# Design review of a minibinder against the ChsH2 OB-fold domain

The target was a bacterial ChsH2 C-terminal OB-fold domain-containing protein.

Target sequence: MNDRAFNEHSFQAYLSEGKLMGSRSKATGKIYVPPRPLDPETHSDEMEWVELSGAGELSAFTAVFIGPTAMIEAGYNRNNPYMSGIVKLAEGPFVSAQILGLDAASPDINAIGTPLTVQYIDRSEGEEKRTFLAFTASQPD

Starting binder sequence: SKVVAILFFREYHMTFYLSMMEEYVDVRELMRLVRAVPDGSKTVRELSGYRIFIERIDGVWEVEIRQ

The predicted pose of the binder on its target:
């Protein structure tokens, strides 16, 4: 299979397929999200796509009560805030995403370290559908 | 006053996270105020017309921004 170019367009295309992908340097073994076409440490272009597990933990977060217009149009407001966060992936990289399954209205400092699992959210923007990257708190059944 | 946002982060993310507040406040001054709060302490400051509640617990910062 021919690999896509290491760029944001390819990253988004993989998200639409339900895949969280990073670029791995063959020279160092390090994984980058967003994907990089060159290893920043060695400048090697020997990079390969790798599918990430979607497992991670909450590293930092914001409870947002007054957000941008797009989030207001999605229904988020002072009475229905949302959580945005930085996720430390099991494979090492940090990634920003919306955080689900935690109470943004009563945010708790102890939420840092919460185990998270990737969730792909399909939304329509006008006539186009996009897949957004989110993470949800793990809940055993 | 009303809450705009409440930020929770460790030192590793401080510069990145507080830089995102640049449209509300002077980020350099916000960083100075946040760094001045010792672990186990909290304070309230005013900056750019916002009230900034800062608390540090076990190495985690809680920064609440109110207008």
């Amino acid at each position: 299979m021919n690999d896509r170019a290491f760029n944001e367009h390819s990253f988004q295309a993989y998200l639409s397929e339900g895949k969280l992908m990073g670029s791995r340097s063959k020279a160092t073994g390090k994984i980058y999200v967003p994907p990089r076409p060159l290893d920043p440490e060695t400048h090697s272009d020997e990079m390969e796509w790798v599918e990430l597990s979607g497992a991670g933990e909450l590293s930092a977060f914001t409870a947002v009560f007054i957000g941008p217009t797009a989030m207001i149009e999605a229904g988020y407001n002072r009475n229905n805030p949302y959580m945005s966060g930085i996720v430390k992936l099991a494979e090492g990289p940090f990634v920003s995403a919306q955080i689900l399954g935690l109470d943004a209205a009563s945010p708790d400092i102890n939420a840092i370290g919460t185990p998270l699992t990737v969730q792909y959210i399909d939304r329509s923007e006008g006539e186009e559908k996009r897949t957004f990257l989110a993470f949800t708190a793990s809940q055993p059944d | 006053s009303k809450v705009v946002a409440i930020l929770f982060f460790r030192e590793y993310h401080m510069t990145f996270y507080l830089s995102m507040m640049e449209e509300y406040v002077d980020v350099r001054e916000l960083m100075r105020l946040v760094r001045a709060v010792p672990d186990g302490s909290k304070t309230v400051r005013e900056l750019s017309g916002y009230r900034i509640f800062i608390e540090r617990i076990d190495g985690v910062w809680e920064v609440e921004i109110r207008q």

All structures and outcomes described here were predicted by a model, and none was measured in an experiment.

## Phe8 to Trp and Phe9 to Tyr

Changing binder Phe8 to Trp and Phe9 to Tyr was predicted to be very harmful relative to the starting design, which served as the reference until a variant surpassed it. Phe8, in the binder's first strand, had paired its backbone with target Phe61 and rested against that residue, Pro107 and Ile109, while Phe9 had only grazed target Ala60. The variant could not be placed reliably on the target. The larger indole may have crowded its site, but the two changes were not separated.

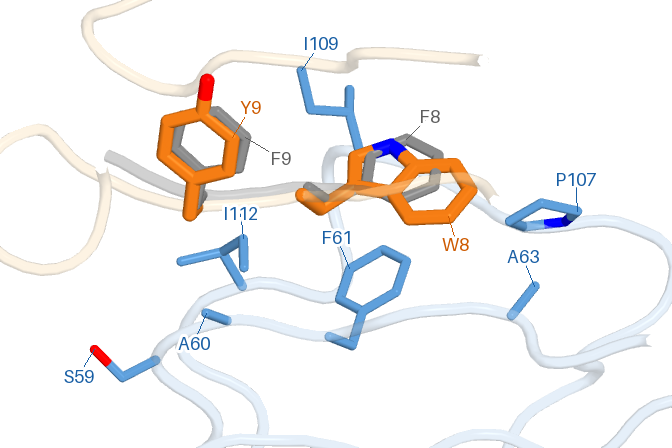
Phe8 to Trp and Phe9 to Tyr, with old side chains in gray, new ones in orange, and target residues including Ala60, Phe61, Pro107 and Ile109 in blue. Dashes in these pictures mark polar contacts in a single prediction; the description keeps to bonds found in a majority of the models.

## Val60 to Glu

Val60 to Glu, in the binder's fourth strand, was expected to reduce affinity sharply. The valine had lain against target Ile109 and Ile112, and with glutamate no dependable complex emerged. A carboxylate probably suited this patch poorly, since isoleucine side chains offer nothing to replace the water around a charge.

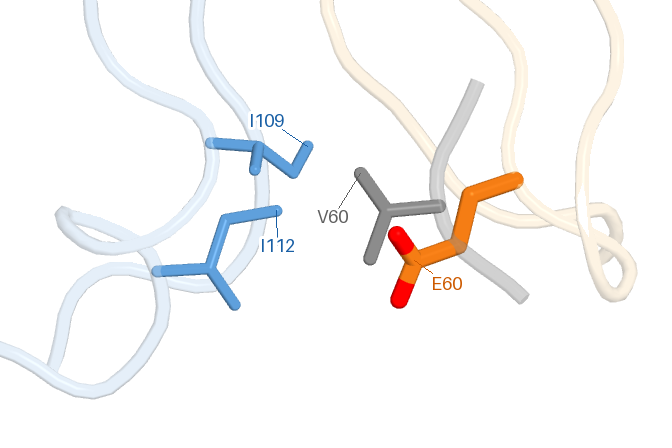
Val60 to Glu beside target Ile109 and Ile112.

## Ile6 to Tyr and Val60 to Ile

Together, Ile6 to Tyr and Val60 to Ile were computed to be highly unfavorable. Binder Tyr6 kept the backbone pairing with target Ala63 and the contact with Phe65, adding packing against Ala63 and Pro107 and a hydrogen bond from its backbone to Thr62. Binder Ile60 met the same isoleucines as valine had, but Leu7 lost its contact with target Thr62. The extra bulk may have strained the fit, although the contacts did not clearly explain so large a penalty.

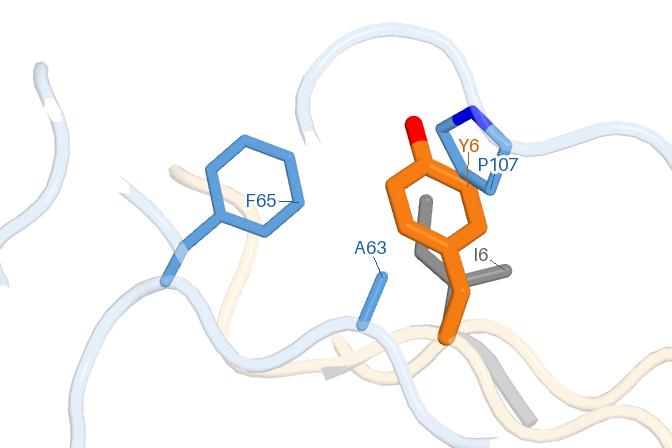
Ile6 to Tyr with target Ala63, Phe65 and Pro107.

## Phe8 to Met and His13 to Trp

The pairing of Phe8 to Met with His13 to Trp was strongly disfavored by the calculation. His13, in the binder's first helix, had hydrogen-bonded to target Ser59 while nestling against Ala60, Ile86 and Phe94. With both it and the Phe8 ring replaced, the binder's position became uncertain. Tryptophan may have been too large, or flexible methionine a poor substitute for a flat ring.

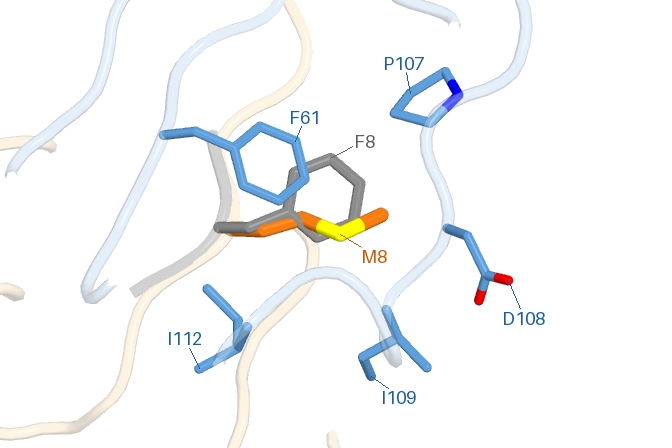
Phe8 to Met among target Phe61, Pro107, Asp108, Ile109 and Ile112.

## Ile6 to Lys and His13 to Glu

Ile6 to Lys, combined with His13 to Glu, was expected to hurt badly. No trustworthy arrangement of the chains was found. Both changes put charge where the binder had met nonpolar target side chains, Phe65 for position 6 and Ile86 and Phe94 for position 13, so either could have contributed.

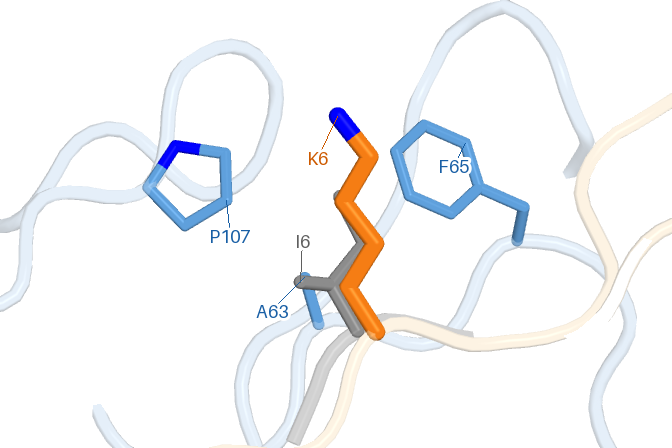
Ile6 to Lys near target Ala63, Phe65 and Pro107.

## Phe8 to Gln and Tyr17 to Ala

A variant carrying Phe8 to Gln and Tyr17 to Ala was predicted to be harmful, though less so than the preceding ones. Binder Gln8 stayed paired with target Phe61 and hydrogen-bonded to the backbone of Asp108 and Ile109, but traded contact with Pro107 for Ile112. In the helix, Tyr17 had covered target Ala60, Phe61, Thr62 and Ile86, with hydrogen bonds to Thr62 and the nearby backbone. Alanine scarcely reached Thr62.

Elsewhere, binder Met20 gained contact with target Thr62 and binder Tyr24 bonded to the backbone of target Ile66, while Val4 lost its pairing with Ile66 and Val60 left its isoleucine patch. Removing both rings plausibly cost more packing than these rearrangements restored.

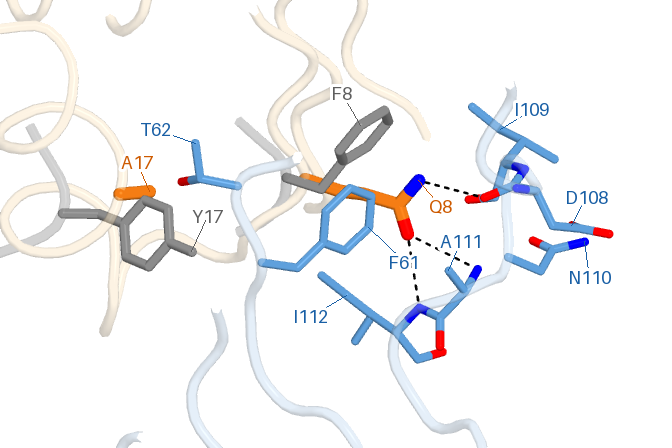
Phe8 to Gln and Tyr17 to Ala with target Phe61, Thr62 and the stretch from Asp108 to Ile112.

## Val4 to Leu

Val4 to Leu, in the binder's first strand, was computed to be very unfavorable. Leucine retained the backbone hydrogen bonds to target Phe65 and Ile66 and still leaned on Ile66, so the contacts did not explain the result. One possibility was that beta-branched valine supported the strand better.

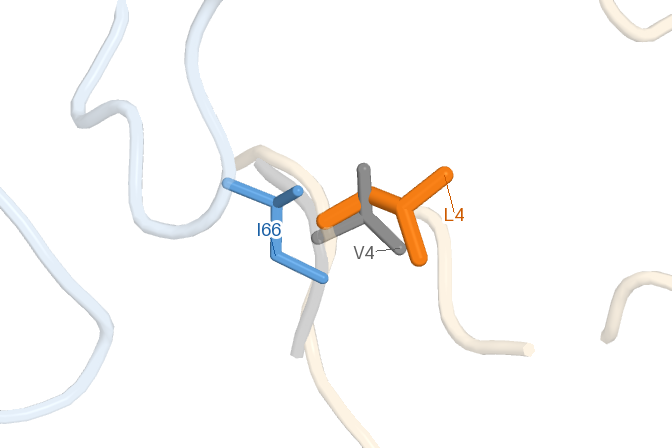
Val4 to Leu next to target Ile66.

## Val3 to Phe and Phe9 to Thr

Changing Val3 to Phe and Phe9 to Thr was expected to reduce affinity greatly. Binder Val3 had sat against target Phe65, and the variant had no reliable docked position. A phenyl ring may not have fitted there. Phe9, despite its marginal target contact, might also have mattered to the binder's own fold.

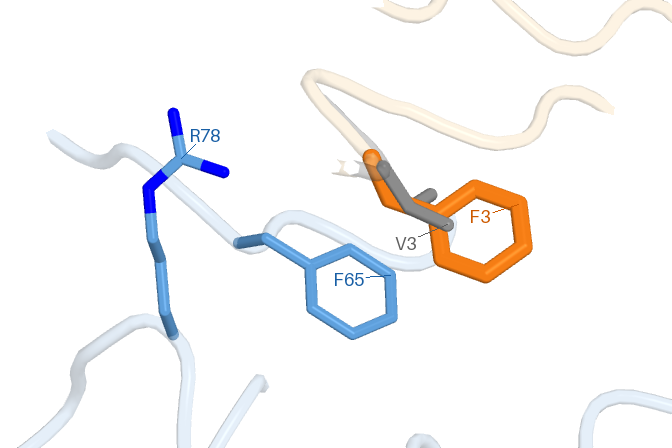
Val3 to Phe with target Phe65 and Arg78.

## Tyr12 to Glu

Tyr12 to Glu, in the binder's first helix, was predicted to be helpful, and this variant became the reference. Tyrosine had rested on target Phe94, which glutamate only brushed. No new contact accounted for the gain. Glutamate may have suited the helix or a partly exposed position better, and the aromatic contact appeared dispensable.

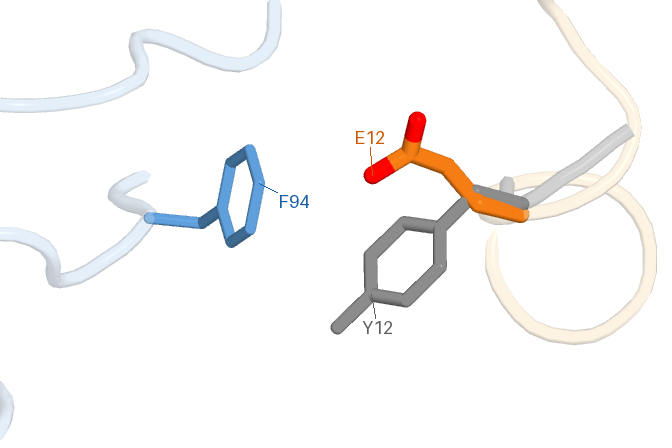
Tyr12 to Glu beside target Phe94.

## Val3 to Pro and His13 to Asp

Made on the reference now carrying Glu12, Val3 to Pro and His13 to Asp were heavily disfavored by the calculation. The model could not settle on a binding geometry. Proline restricts the backbone and lacks an amide hydrogen, so it may have distorted the first strand near target Phe65. Aspartate offered only a short, charged group in place of the histidine ring.

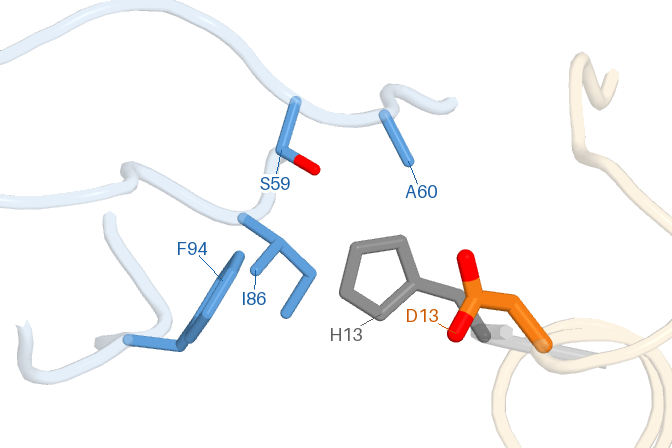
His13 to Asp with target Ser59, Ala60, Ile86 and Phe94.

## Leu7 to Val and His13 to Tyr

Leu7 to Val and His13 to Tyr were jointly predicted to be very harmful. Binder Leu7 had touched target Thr62, but the new complex was too uncertain for its contacts to be read. Valine may have fallen short of Thr62, or tyrosine may have overfilled the space by target Ser59.

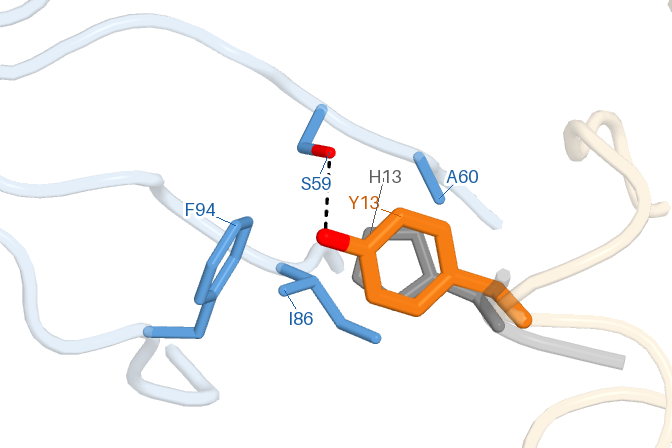
His13 to Tyr near target Ser59, Ala60, Ile86 and Phe94.

## His13 to Glu

On its own, His13 to Glu was expected to hurt severely. Glutamate still hydrogen-bonded to target Ser59 and touched Ala60 and Ile86, but no longer packed against Ser59 or Phe94. Binder Arg10 gained hydrogen bonds to Ser59, while binder Tyr17 exchanged its bonds to target Phe61 and Thr62 for bonding to the Ile86 backbone. This isolated change suggested that a hydrogen bond to Ser59 was insufficient, and that the shape and largely neutral character of histidine also mattered.

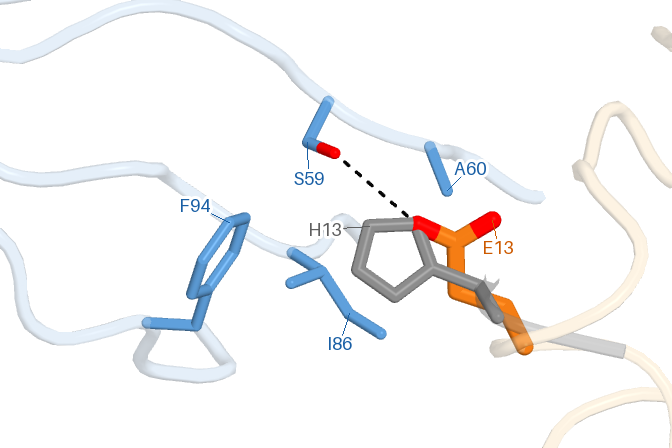
His13 to Glu among target Ser59, Ala60, Ile86 and Phe94.

## Lys2 to Glu and His13 to Asn

The combination of Lys2 to Glu and His13 to Asn was computed to be strongly unfavorable. Binder Glu2 formed a salt bridge with target Arg78, but Asn13 touched only Ala60, giving up the Ser59 hydrogen bond and the contacts with Ile86 and Phe94. The loss of histidine probably outweighed any benefit from the charge pair, although Glu2 was never tested alone.

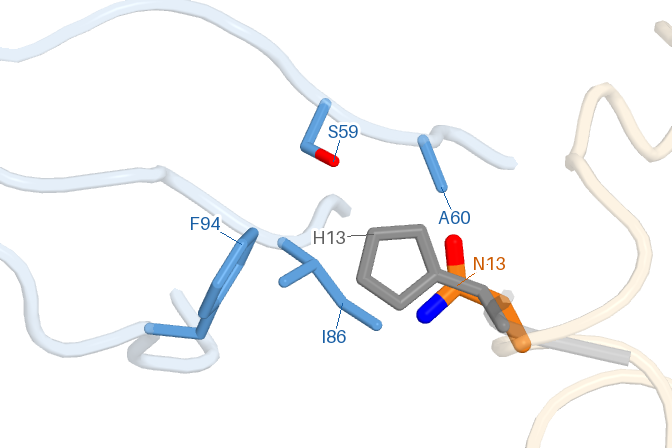
His13 to Asn with target Ser59, Ala60, Ile86 and Phe94.

## Val60 to Ala

Val60 to Ala was predicted to be harmless but no improvement, so the reference kept valine. Alanine held the contact with target Ile109 and lost Ile112, while binder Phe8 picked up target Asp108. Set beside the glutamate variant, this suggested that the position tolerated a smaller side chain much more readily than a charged one.

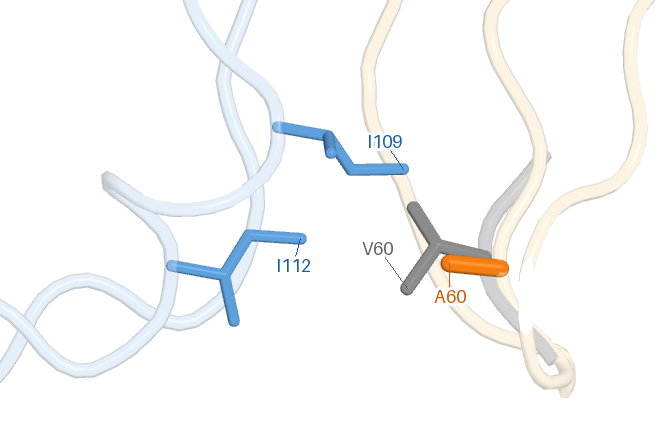
Val60 to Ala beside target Ile109 and Ile112.

## Phe16 to Glu and Glu62 to Ile

Phe16 to Glu and Glu62 to Ile were together expected to enhance affinity, and both joined Glu12 in the reference. Binder Phe16 had lain against target Ile86, whereas Glu16 made no lasting target contact. In the fourth strand, Glu62 had had no steady partner on the target, and Ile62 just reached target Ile109. Binder Ile57 also came to rest on Ile109, while Tyr17 stopped packing against target Thr62.

A more nonpolar sheet surface around Ile109 may have helped, as might glutamate in the helix, but neither change could be credited separately.

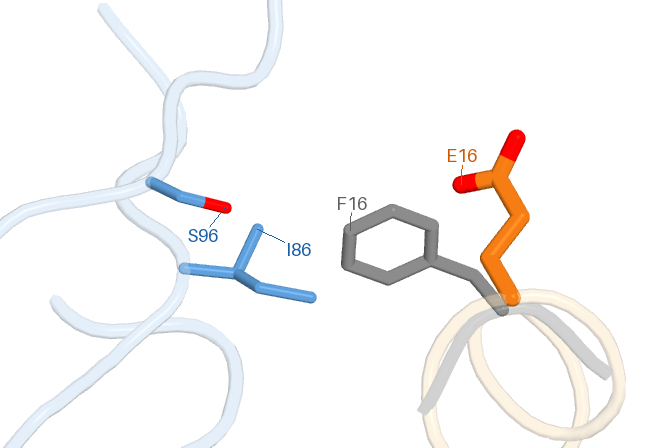
Phe16 to Glu with target Ile86 and Ser96.

## Tyr17 to Met and Gln67 to Met

Changing Tyr17 to Met and Gln67 to Met was favored by the calculation, and both were carried into the reference. Binder Met17 preserved the packing against target Ala60, Phe61 and Ile86 without tyrosine's hydrogen bonds to Phe61 and Thr62. At the binder's C terminus, Met67 settled onto target Ile66, which glutamine had only skimmed. Binder Glu16 now touched target Ile86 and hydrogen-bonded to Ser96.

The tyrosine hydrogen bonds thus appeared unnecessary in this setting. The gain could have come from either methionine, directly or through the new contacts of Glu16.

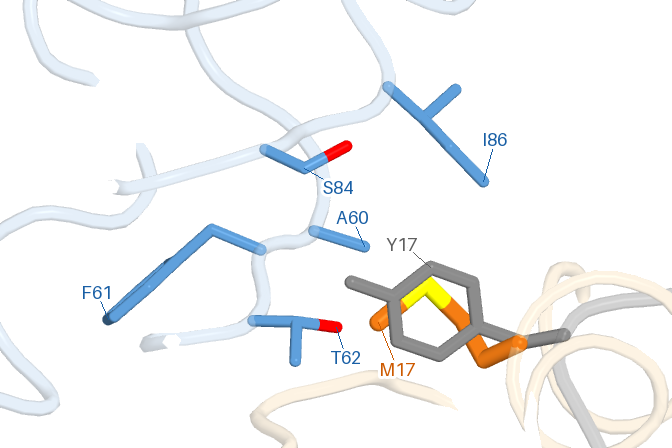
Tyr17 to Met among target Ala60, Phe61, Thr62, Ser84 and Ile86.

## Lys2 to Gln and Met17 to Leu

Lys2 to Gln with Met17 to Leu was computed to be about neutral, and neither was kept. Binder Gln2 remained against target Arg78 without lysine's like charge. Leu17 met the same target residues as methionine had, and binder Met20 gained contact with target Thr62. Unless opposing effects cancelled, leucine was an adequate substitute and the charge near Arg78 cost little.

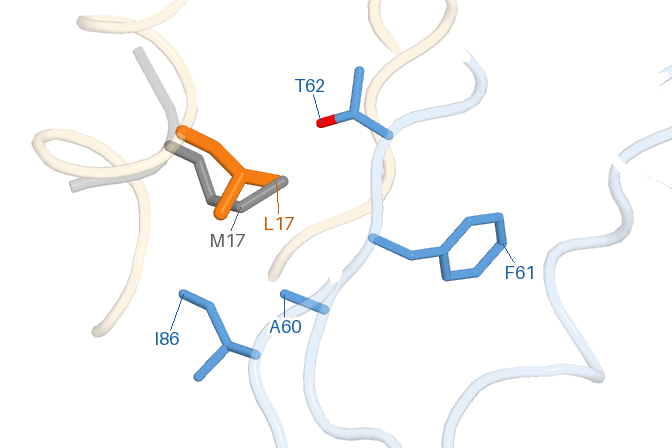
Met17 to Leu with target Ala60, Phe61, Thr62 and Ile86.

## The final design

The best variant overall combined Tyr12 to Glu, Phe16 to Glu, Tyr17 to Met, Glu62 to Ile and Gln67 to Met. It was computed to be far more favorable than the starting design, and its interface was predicted with confidence.

Final binder sequence: SKVVAILFFREEHMTEMLSMMEEYVDVRELMRLVRAVPDGSKTVRELSGYRIFIERIDGVWIVEIRM

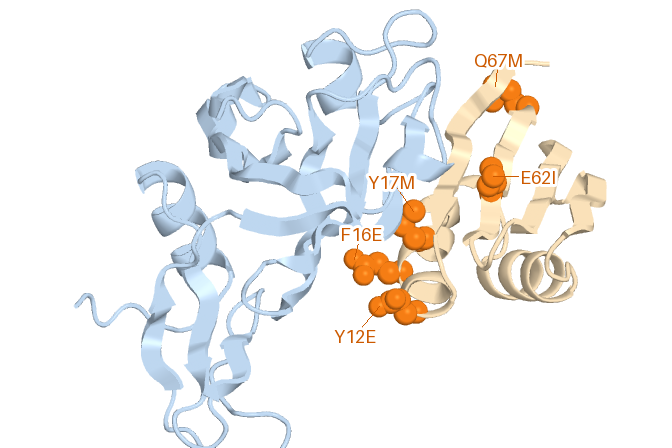
The whole final complex, with the target in pale blue, the binder in pale orange and side chains that differ from the start as orange spheres.

## What the predictions favored against this target

The predictions favored a binder whose first strand paired with the target backbone: Val4 with target Phe65 and Ile66, Ile6 with Ala63, and Phe8 with Phe61. The preferred side chains were nonpolar, with valine at 3 and 4, isoleucine at 6, leucine at 7 and phenylalanine at 8. Every variant that altered these was disfavored, even by the modest step of Val4 to Leu, although only that change was tested alone.

In the helix, the calculation preferred histidine at 13, where it combined a hydrogen bond to target Ser59 with packing against Ala60, Ile86 and Phe94. Variants with acidic, amide or larger aromatic replacements all fared much worse, with glutamate the only isolated case. Position 17 was well served by methionine, or apparently leucine, against target Ala60, Phe61 and Ile86. Positions 12 and 16 needed no aromatic ring and carried glutamate in the best design.

Around target Ile109 and Ile112, the favored surface was nonpolar, supplied by binder Ile57 and Val60 with Ile62 at its edge, while binder Met67 covered target Ile66. Alanine was tolerated at binder position 60. The predictions argued most clearly against placing a negative charge there, replacing His13 or disturbing the paired strand.